# Designing a minibinder against endonuclease YncB

The target is endonuclease YncB (thermonuclease family) from Hyphomicrobiales.

Target sequence: MRSTSLYALLLLLAAFIGHPAAASGDHLISGPVEAKLIRVVDGDTLLVSAAPWPGHSIETYVRLRGIDAPELHAKCEATRLAAQQARDGLSRLLTTKVSLLAISGDKYYGRVLADIRLEDGRSVADVLLASGLVKSYDGGRKPLHPCN

Starting binder sequence: SLFETFVEIFKDLKELIKILEEENPDGDPEADIVIKILQKALVEALLNLMRAVQLMKTGDPAERAYLKAFVKLIKAIIKYSKRFIRGFRRRKQ

Co-folded model of the target and the binder:
């Protein structure tokens, strides 16, 4: 027997998704929102400390919009190596200060979807795409990486 | 104040996630769903705080009404998550 509290929470989640400001990517927060880099998780995800309000910071995962990196824990060694190269490539591009742009919620729980811009104005996602370390991804079917 | 309201919301959501993660070592699927709902709520609270900071200068009544409705929704999620945890704990005894 399922919990009545769970049913209430699922209904509240549905209202949450249908809320005007929680609707799809056409209601983005332009930014910039300044953040400090805590660590690079993989080739398309980082952990940051965002400071949206003076004197206060909130840690959140940020996924880079528009790209998909190979999985670090893939079964196939070729994919794991490609994933390591993507993570290292992202690490080399970033400094301890990052600016979050075009900010929205992500389908996956507990993370923010955003663009990050380098100090010279280039998009981090565009640099990673141009280097061949990651593949383009618009939220549909995930692209294939080595070994699948 | 609105800021103080969001600070309490972040505190409550983080605590509830922590409780469920610590008390669900067996991977109960209902508890996992509640954790995901709470994680989504936490991110949405952060986004709406960012939005509120950027729009504070306008004083737009529609944005204020939206943020009030959002706060009510999150408080309901917190309420029913606490109720879920009480039932979850009773099943574990």
């Amino acid at each position: 027997m399922r919990s009545t509290s769970l049913y209430a929470l699922l209904l509240l989640l549905a209202a949450f998704i249908g809320h005007p400001a929680a609707a799809s990517g056409d209601h983005l927060i332009s930014g910039p929102v300044e953040a400090k880099l805590i660590r690079v998780v993989d080739g398309d995800t980082l952990l940051v400390s965002a400071a949206p309000w003076p004197g206060h910071s909130i840690e959140t995962y940020v996924r880079l919009r528009g790209i998909d990196a190979p999985e670090l824990h893939a079964k196939c060694e070729a994919t794991r190596l490609a994933a390591q190269q993507a993570r290292d490539g992202l690490s080399r591009l970033l400094t301890t200060k990052v600016s979050l742009l075009a900010i929205s919620g992500d389908k996956y729980y507990g993370r923010v979807l955003a663009d990050i811009r380098l100090e010279d104005g280039r998009s981090v996602a565009d640099v990673l795409l141009a280097s061949g370390l990651v593949k383009s991804y618009d939220g549909g079917r995930k692209p294939l990486h080595p070994c699948n | 104040s609105l800021f103080e309201t969001f600070v309490e919301i972040f505190k409550d959501l983080k605590e509830l996630i922590k409780i469920l993660e610590e008390e669900n070592p067996d991977g109960d699927p209902e508890a996992d769903i509640v954790i995901k709902i709470l994680q989504k709520a936490l991110v949405e609270a952060l986004l709406n705080l960012m939005r509120a900071v950027q729009l504070m200068k306008t004083g737009d009544p529609a944005e204020r009404a939206y943020l009030k409705a959002f706060v009510k929704l999150i408080k309901a999620i917190i309420k029913y998550s606490k109720r879920f945890i009480r039932g979850f704990r009773r099943r574990k005894q």

All structures here are computed rather than measured, as is every verdict on whether a change strengthens, weakens or maintains binding.

## Trial 1: R83L

What happens when leucine replaces the charged Arg83 in the binder's helix 3?

Result: Predicted affinity is about the same. Both side chains only graze target Ser5, so this position seems to contribute little. Arg83 stays.

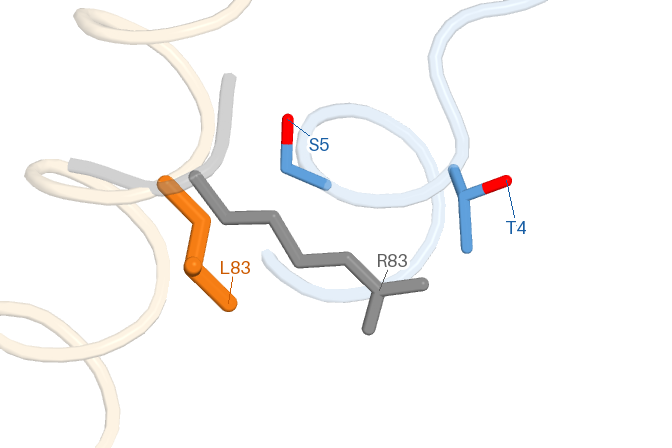
R83L beside target Thr4 and Ser5, with the old side chain gray, the new one orange and target residues blue. Here and below, any dashes link polar atoms that lie close in one sampled model; some don't hold up in repeat predictions, and the text doesn't count them.

## Trial 2: L47F

How does the binder fare with phenylalanine in place of Leu47 in helix 2?

Result: The change is predicted to destabilize the complex severely. Leu47 rests against target Ile29 and Ser104, whereas the variant cannot be placed reliably on the target. The ring may be too bulky for this spot, and leucine is kept.

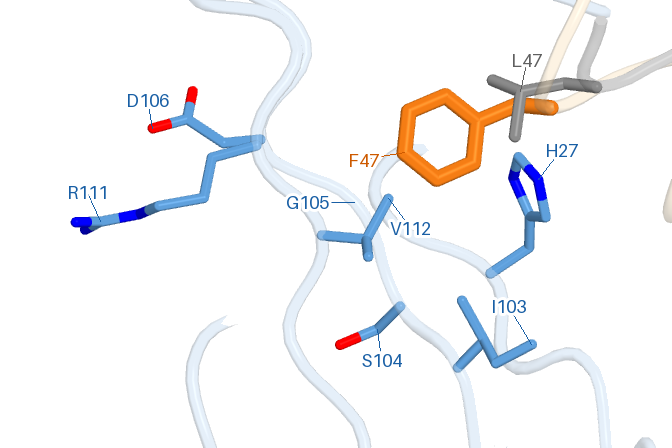
L47F with target His27, Ile103, Ser104, Arg111 and Val112.

## Trial 3: F10H

Does it matter if Phe10, in the binder's helix 1, becomes histidine?

Result: Predicted affinity hardly moves. Either ring lies against target Ile58, which suggests that a smaller, more polar ring can supply this contact. Phe10 remains.

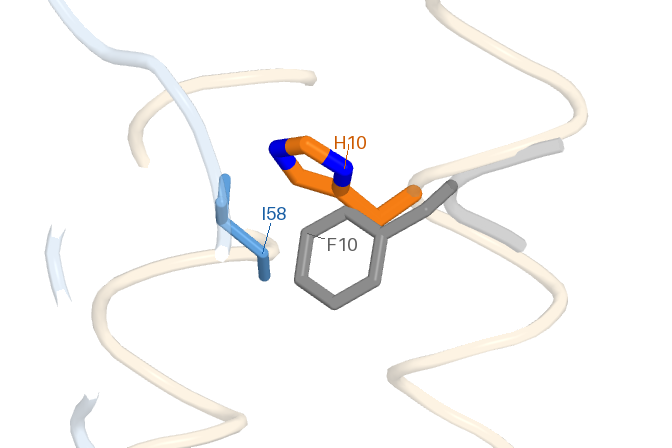
F10H next to target Ile58.

## Trial 4: L47N

What does the small, polar asparagine do at binder position 47?

Result: Predicted affinity is far lower. No dependable bound structure emerges, so the new contacts are unknown. An amide probably cannot replace leucine's nonpolar packing against target Ile29. Taken with L47F, this suggests that both shape and hydrophobicity matter, and Leu47 stays.

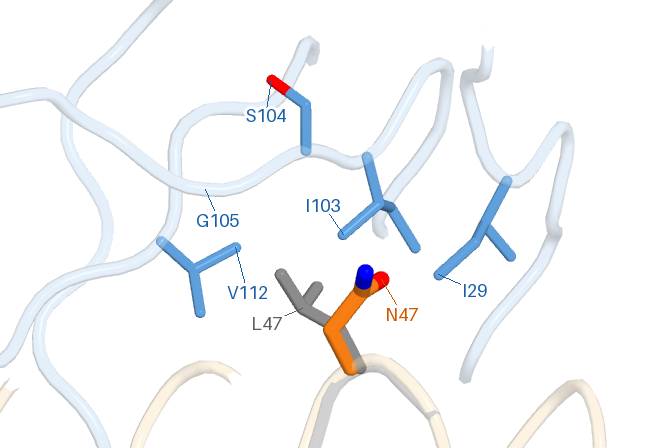
L47N, overlaid on the earlier design's pose, with target Ile29, Ile103, Ser104 and Val112.

## Trial 5: R83Q

What if binder Arg83 becomes glutamine, which is polar but uncharged?

Result: The predicted stability of the complex is essentially unchanged. Glutamine, like arginine and leucine, just brushes target Ser5. Binder Phe3 loses contact with target His56 at no evident cost. The starting design is still the best design so far.

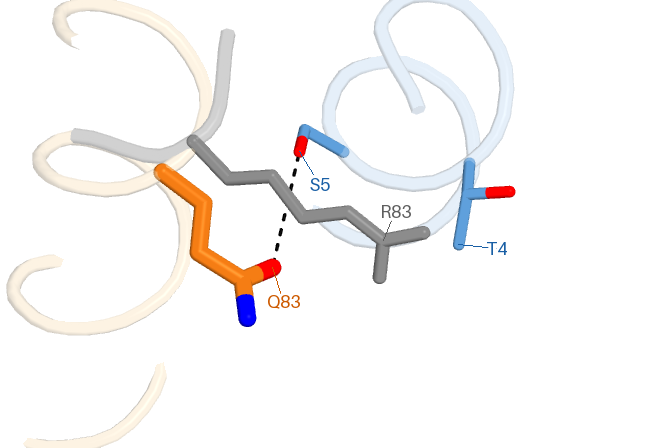
R83Q near target Thr4 and Ser5.

## Trial 6: F70Q

What comes of exchanging Phe70, in the binder's helix 3, for glutamine?

Result: This change is predicted to stabilize the complex. Phenylalanine leans on target Phe16, while glutamine forms hydrogen bonds to the backbone of target Phe16 and Gly18. The amide plausibly satisfies polar backbone groups that a hydrocarbon ring cannot.

Other shifts may contribute. Binder Arg51 and Tyr66 now reach target His27, while binder Phe3, Ala41 and Met50 part from target His56, Phe16 and Ile103, respectively. F70Q is carried forward.

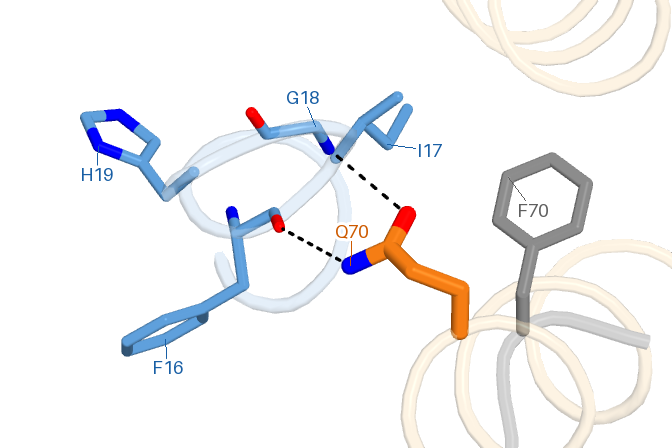
F70Q with target Phe16, Ile17, Gly18 and His19.

## Trial 7: Y80H

How does histidine compare with Tyr80 in the binder's helix 3?

Result: The two give similar predicted affinity. In the best design so far, tyrosine meets Leu6, Leu9 and Leu10 of the target's N-terminal helix. Histidine meets target Ala8 and Leu9, and binder Tyr66 picks up target His19. Keeping a ring against Leu9 may be enough. Tyr80 is retained.

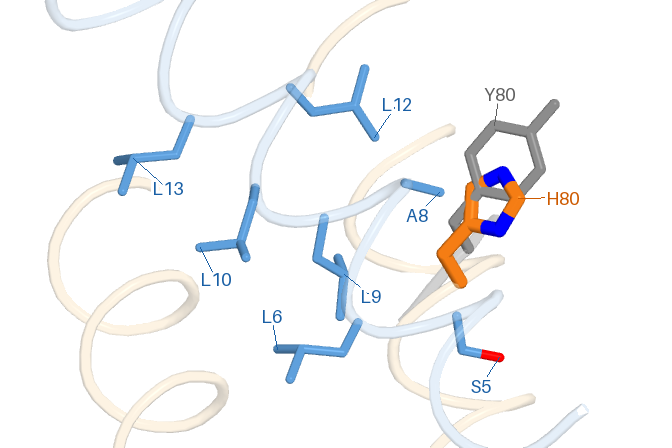
Y80H with target residues including Leu6, Ala8, Leu9 and Leu10.

## Trial 8: A76M

What is the effect of lengthening Ala76, in the binder's helix 3, to methionine?

Result: The change is predicted to leave the complex about as stable as before. Alanine skims target Leu13, while methionine settles against target Leu12. Binder Ala41 and Ile77 also gain contact with target Phe16, and binder Arg51 hydrogen-bonds to target His27. These added contacts bring no clear benefit, so Ala76 stays.

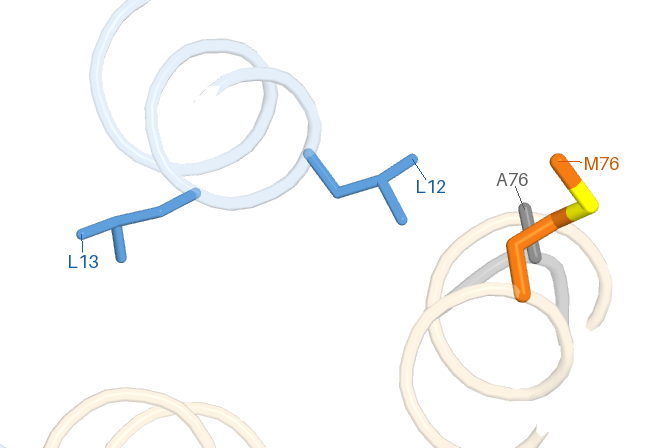
A76M beside target Leu12 and Leu13.

## Trial 9: L49I

Does swapping Leu49 for its isomer isoleucine, in the binder's helix 2, make a difference?

Result: Predicted affinity is higher. Both residues touch target Trp53 and no contacts change elsewhere, so the contacts do not explain the gain. Isoleucine branches closer to the backbone and may fit subtly better. L49I joins F70Q in the best design so far.

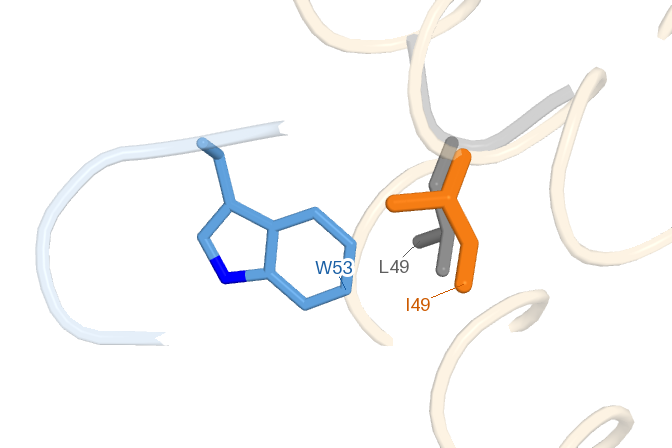
L49I next to target Trp53.

## Trial 10: L46F

What happens when Leu46, in the binder's helix 2, becomes phenylalanine?

Result: The ring is predicted to stabilize the complex. It keeps leucine's contacts with target Ile58 and Thr60 and extends to target Ala50 and Val112. All of these lie in strands, and phenylalanine probably fills a largely nonpolar hollow among them more completely.

Elsewhere, binder Phe3, Ile37 and Ala41 gain contacts with target His56, Leu10 and Phe16, respectively, while binder Lys40, Ile49 and Tyr66 lose theirs with target Phe16, Trp53 and Ala21. L46F is carried forward.

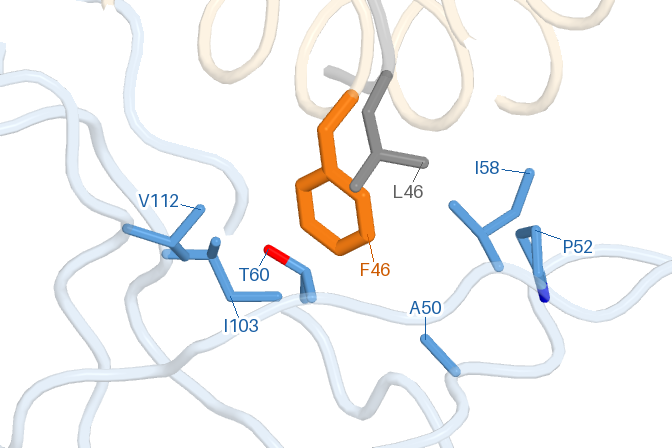
L46F among target Ala50, Pro52, Ile58, Thr60, Ile103 and Val112.

## Trial 11: Y80F

What follows from removing the hydroxyl of binder Tyr80?

Result: There is little difference in predicted affinity. Tyrosine now sits against target Ala8 and Leu9, and phenylalanine does the same, while binder Tyr66 regains target Ala21. The hydroxyl appears dispensable, in keeping with the histidine variant. The change is not adopted.

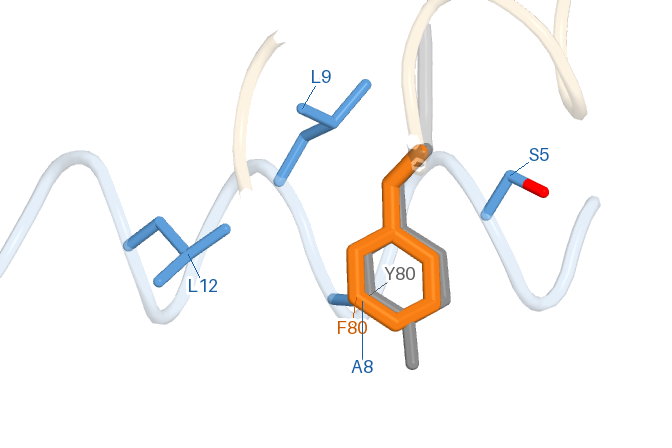
Y80F with target Ser5, Ala8, Leu9 and Leu12.

## Trial 12: I49Y

How does the binder respond to tyrosine in place of Ile49 in helix 2?

Result: Predicted affinity is much lower. Isoleucine lies against target Pro52 and Ile58, whereas tyrosine keeps Pro52 but trades Ile58 for Trp53. Binder Phe3 loses target Trp53 and His56, and binder Val43 loses target Val112.

New contacts from binder Val7, Lys11 and Lys40 to target Trp53, His56 and Phe16, respectively, evidently do not compensate. The large ring may crowd a space that accommodates leucine or isoleucine, displacing helix 1. Ile49 stays.

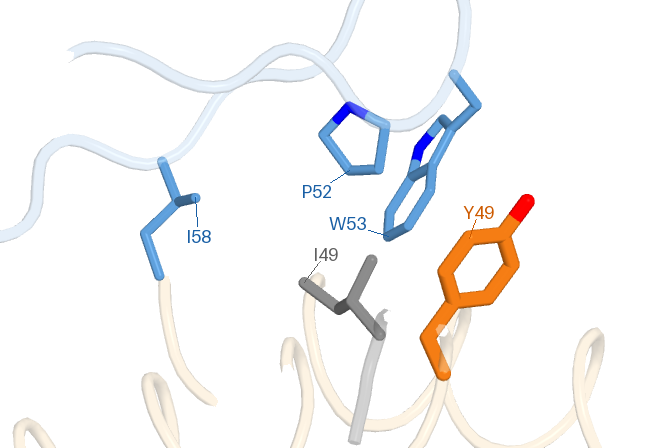
I49Y with target Pro52, Trp53 and Ile58.

## Trial 13: M50L

What if leucine takes the place of Met50 in the binder's helix 2?

Result: The swap is predicted to stabilize the complex. Leucine retains methionine's contacts with target Ile29, Val33 and Pro52 and adds target Ile103. Its branched, less flexible side chain may match this hydrophobic patch more closely.

Binder Tyr66 moves from target His27 to Ala21, and the improvement comes despite the loss of hydrogen bonds from binder Arg51 and Glu63 to His27. M50L is carried forward.

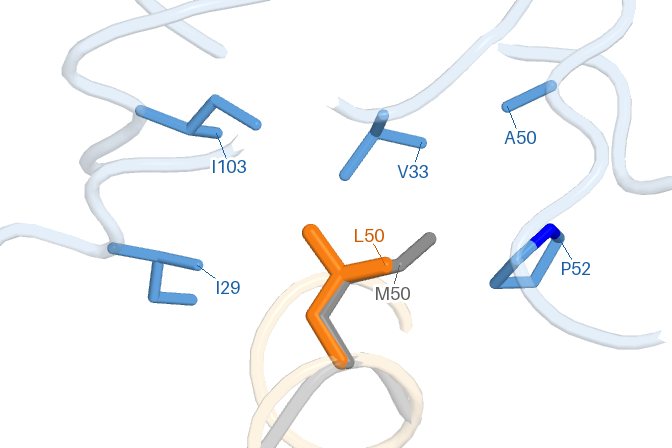
M50L among target Ile29, Val33, Ala50, Pro52 and Ile103.

## Trial 14: I74N

What does a polar asparagine do in place of Ile74 in the binder's helix 3?

Result: Predicted affinity holds roughly steady. Isoleucine presses against target Phe16, which asparagine scarcely reaches. Binder Lys40 loses its hydrogen bonds to the backbone of target Asp106 and Lys107, and binder Leu73 leaves target Ala15.

Gains may offset this: binder Val7 meets target Ile58, and binder Lys14 hydrogen-bonds to the backbone of target Glu59. Ile74 remains.

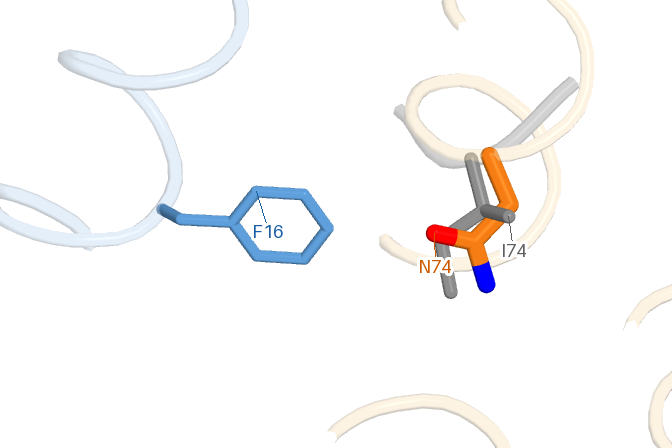
I74N beside target Phe16.

## Trial 15: V43T

How does threonine, similar in shape but bearing a hydroxyl, compare with Val43 in the binder's helix 2?

Result: Threonine is predicted to destabilize the complex. Valine nestles against target Gly110, Arg111 and Val112, and threonine replaces that packing with a hydrogen bond to the Arg111 backbone. Binder Lys40 also loses its backbone bonds to target Asp106 and Lys107. The new bond apparently does not repay these losses, so Val43 is kept.

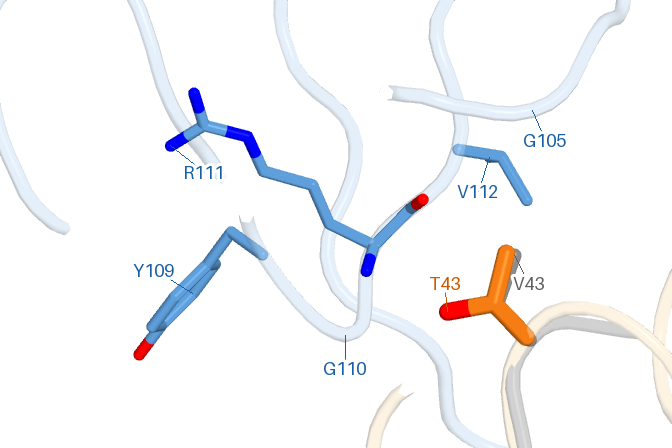
V43T with target Gly105, Tyr109, Gly110, Arg111 and Val112.

## Trial 16: L50I

Does it matter if binder Leu50, in helix 2, becomes isoleucine?

Result: Predicted affinity is lower. Isoleucine still touches target Ile29 and Val33 but misses Pro52 and Ile103, perhaps because its bulk lies nearer the backbone. Binder Arg51, Glu63 and Tyr66 recover their interactions with target His27, yet filling the hydrophobic patch seems to count for more. Leu50 stays.

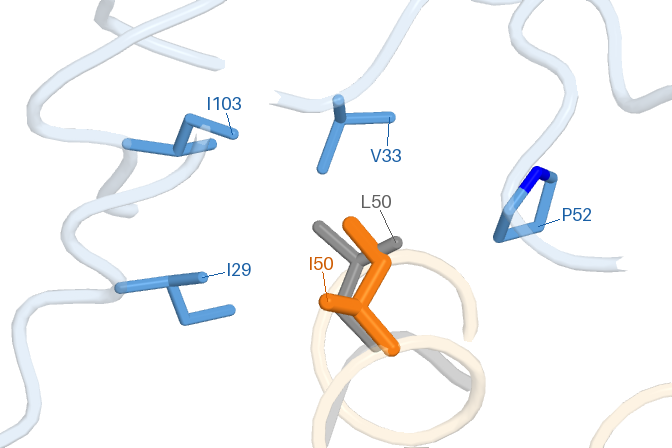
L50I with target Ile29, Val33, Pro52 and Ile103.

## Trial 17: I77L

What happens when Ile77, in the binder's helix 3, changes to leucine?

Result: The complex is predicted to be about equally stable, although the modelled arrangement shifts. Isoleucine contacts target Leu9, Leu12 and Phe16, while leucine contacts target Leu10, Leu13 and Ile17. Binder Glu30, Ile33 and Val34 move from target Leu6 or Leu9 to Tyr7. This hydrophobic target helix may offer more than one comparable surface. Ile77 is retained.

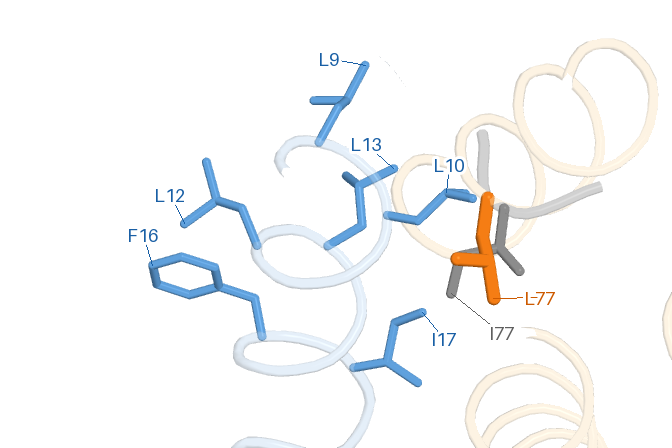
I77L with target Leu9, Leu10, Leu12, Leu13, Phe16 and Ile17.

## Trial 18: Y66F

What is the effect of replacing Tyr66, in the binder's helix 3, with phenylalanine?

Result: Predicted affinity is nearly unchanged. The ring stays against target His19 but loses target Ala21, while binder Val7 gains target Ile58. The hydroxyl seems to add little, and Tyr66 stays.

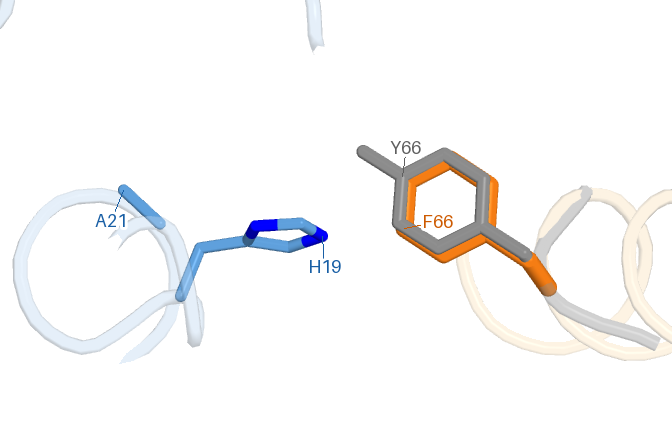
Y66F near target His19 and Ala21.

## The design with L46F, L49I, M50L and F70Q

The best design overall carries L46F, L49I, M50L and F70Q. Its predicted affinity is far higher than that of the starting design, and its interface is modelled with confidence.

Final binder sequence: SLFETFVEIFKDLKELIKILEEENPDGDPEADIVIKILQKALVEAFLNILRAVQLMKTGDPAERAYLKAQVKLIKAIIKYSKRFIRGFRRRKQ

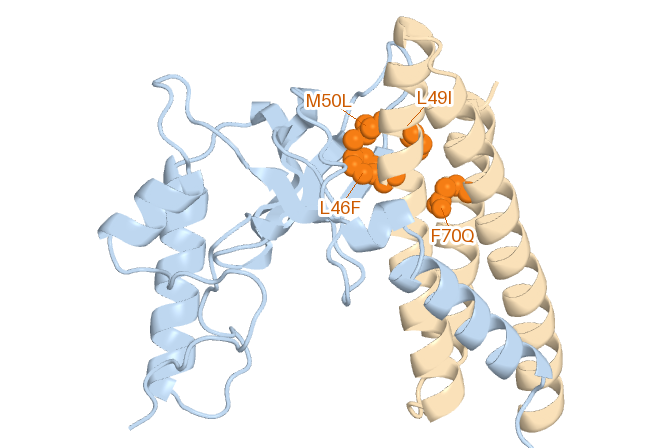
The whole final complex, with the target pale blue, the binder pale orange and the side chains changed by L46F, L49I, M50L and F70Q as orange spheres.

## What this target wants from a binder

The predictions favor an interface carried by closely fitted hydrophobic side chains on binder helix 2. They prefer valine at 43 against target Gly110 to Val112, phenylalanine at 46 among the target's strands, and leucine at 47 against target Ile29 and Ser104. Branching matters too: isoleucine does best at 49, beside target Pro52 and Ile58, but leucine does best at 50, where it reaches target Ile103.

On binder helix 3, they favor glutamine at 70, which can hydrogen-bond to the target backbone at Phe16 and Gly18. Binder positions 66, 74, 76, 77, 80 and 83, like position 10 in helix 1, tolerate the changes tried without clear gain.

The predictions argue against phenylalanine at 47 or tyrosine at 49, polar replacements at 43 or 47, and isoleucine at 50. Along helix 2, they favor snug nonpolar packing over hydrogen bonds gained at its expense.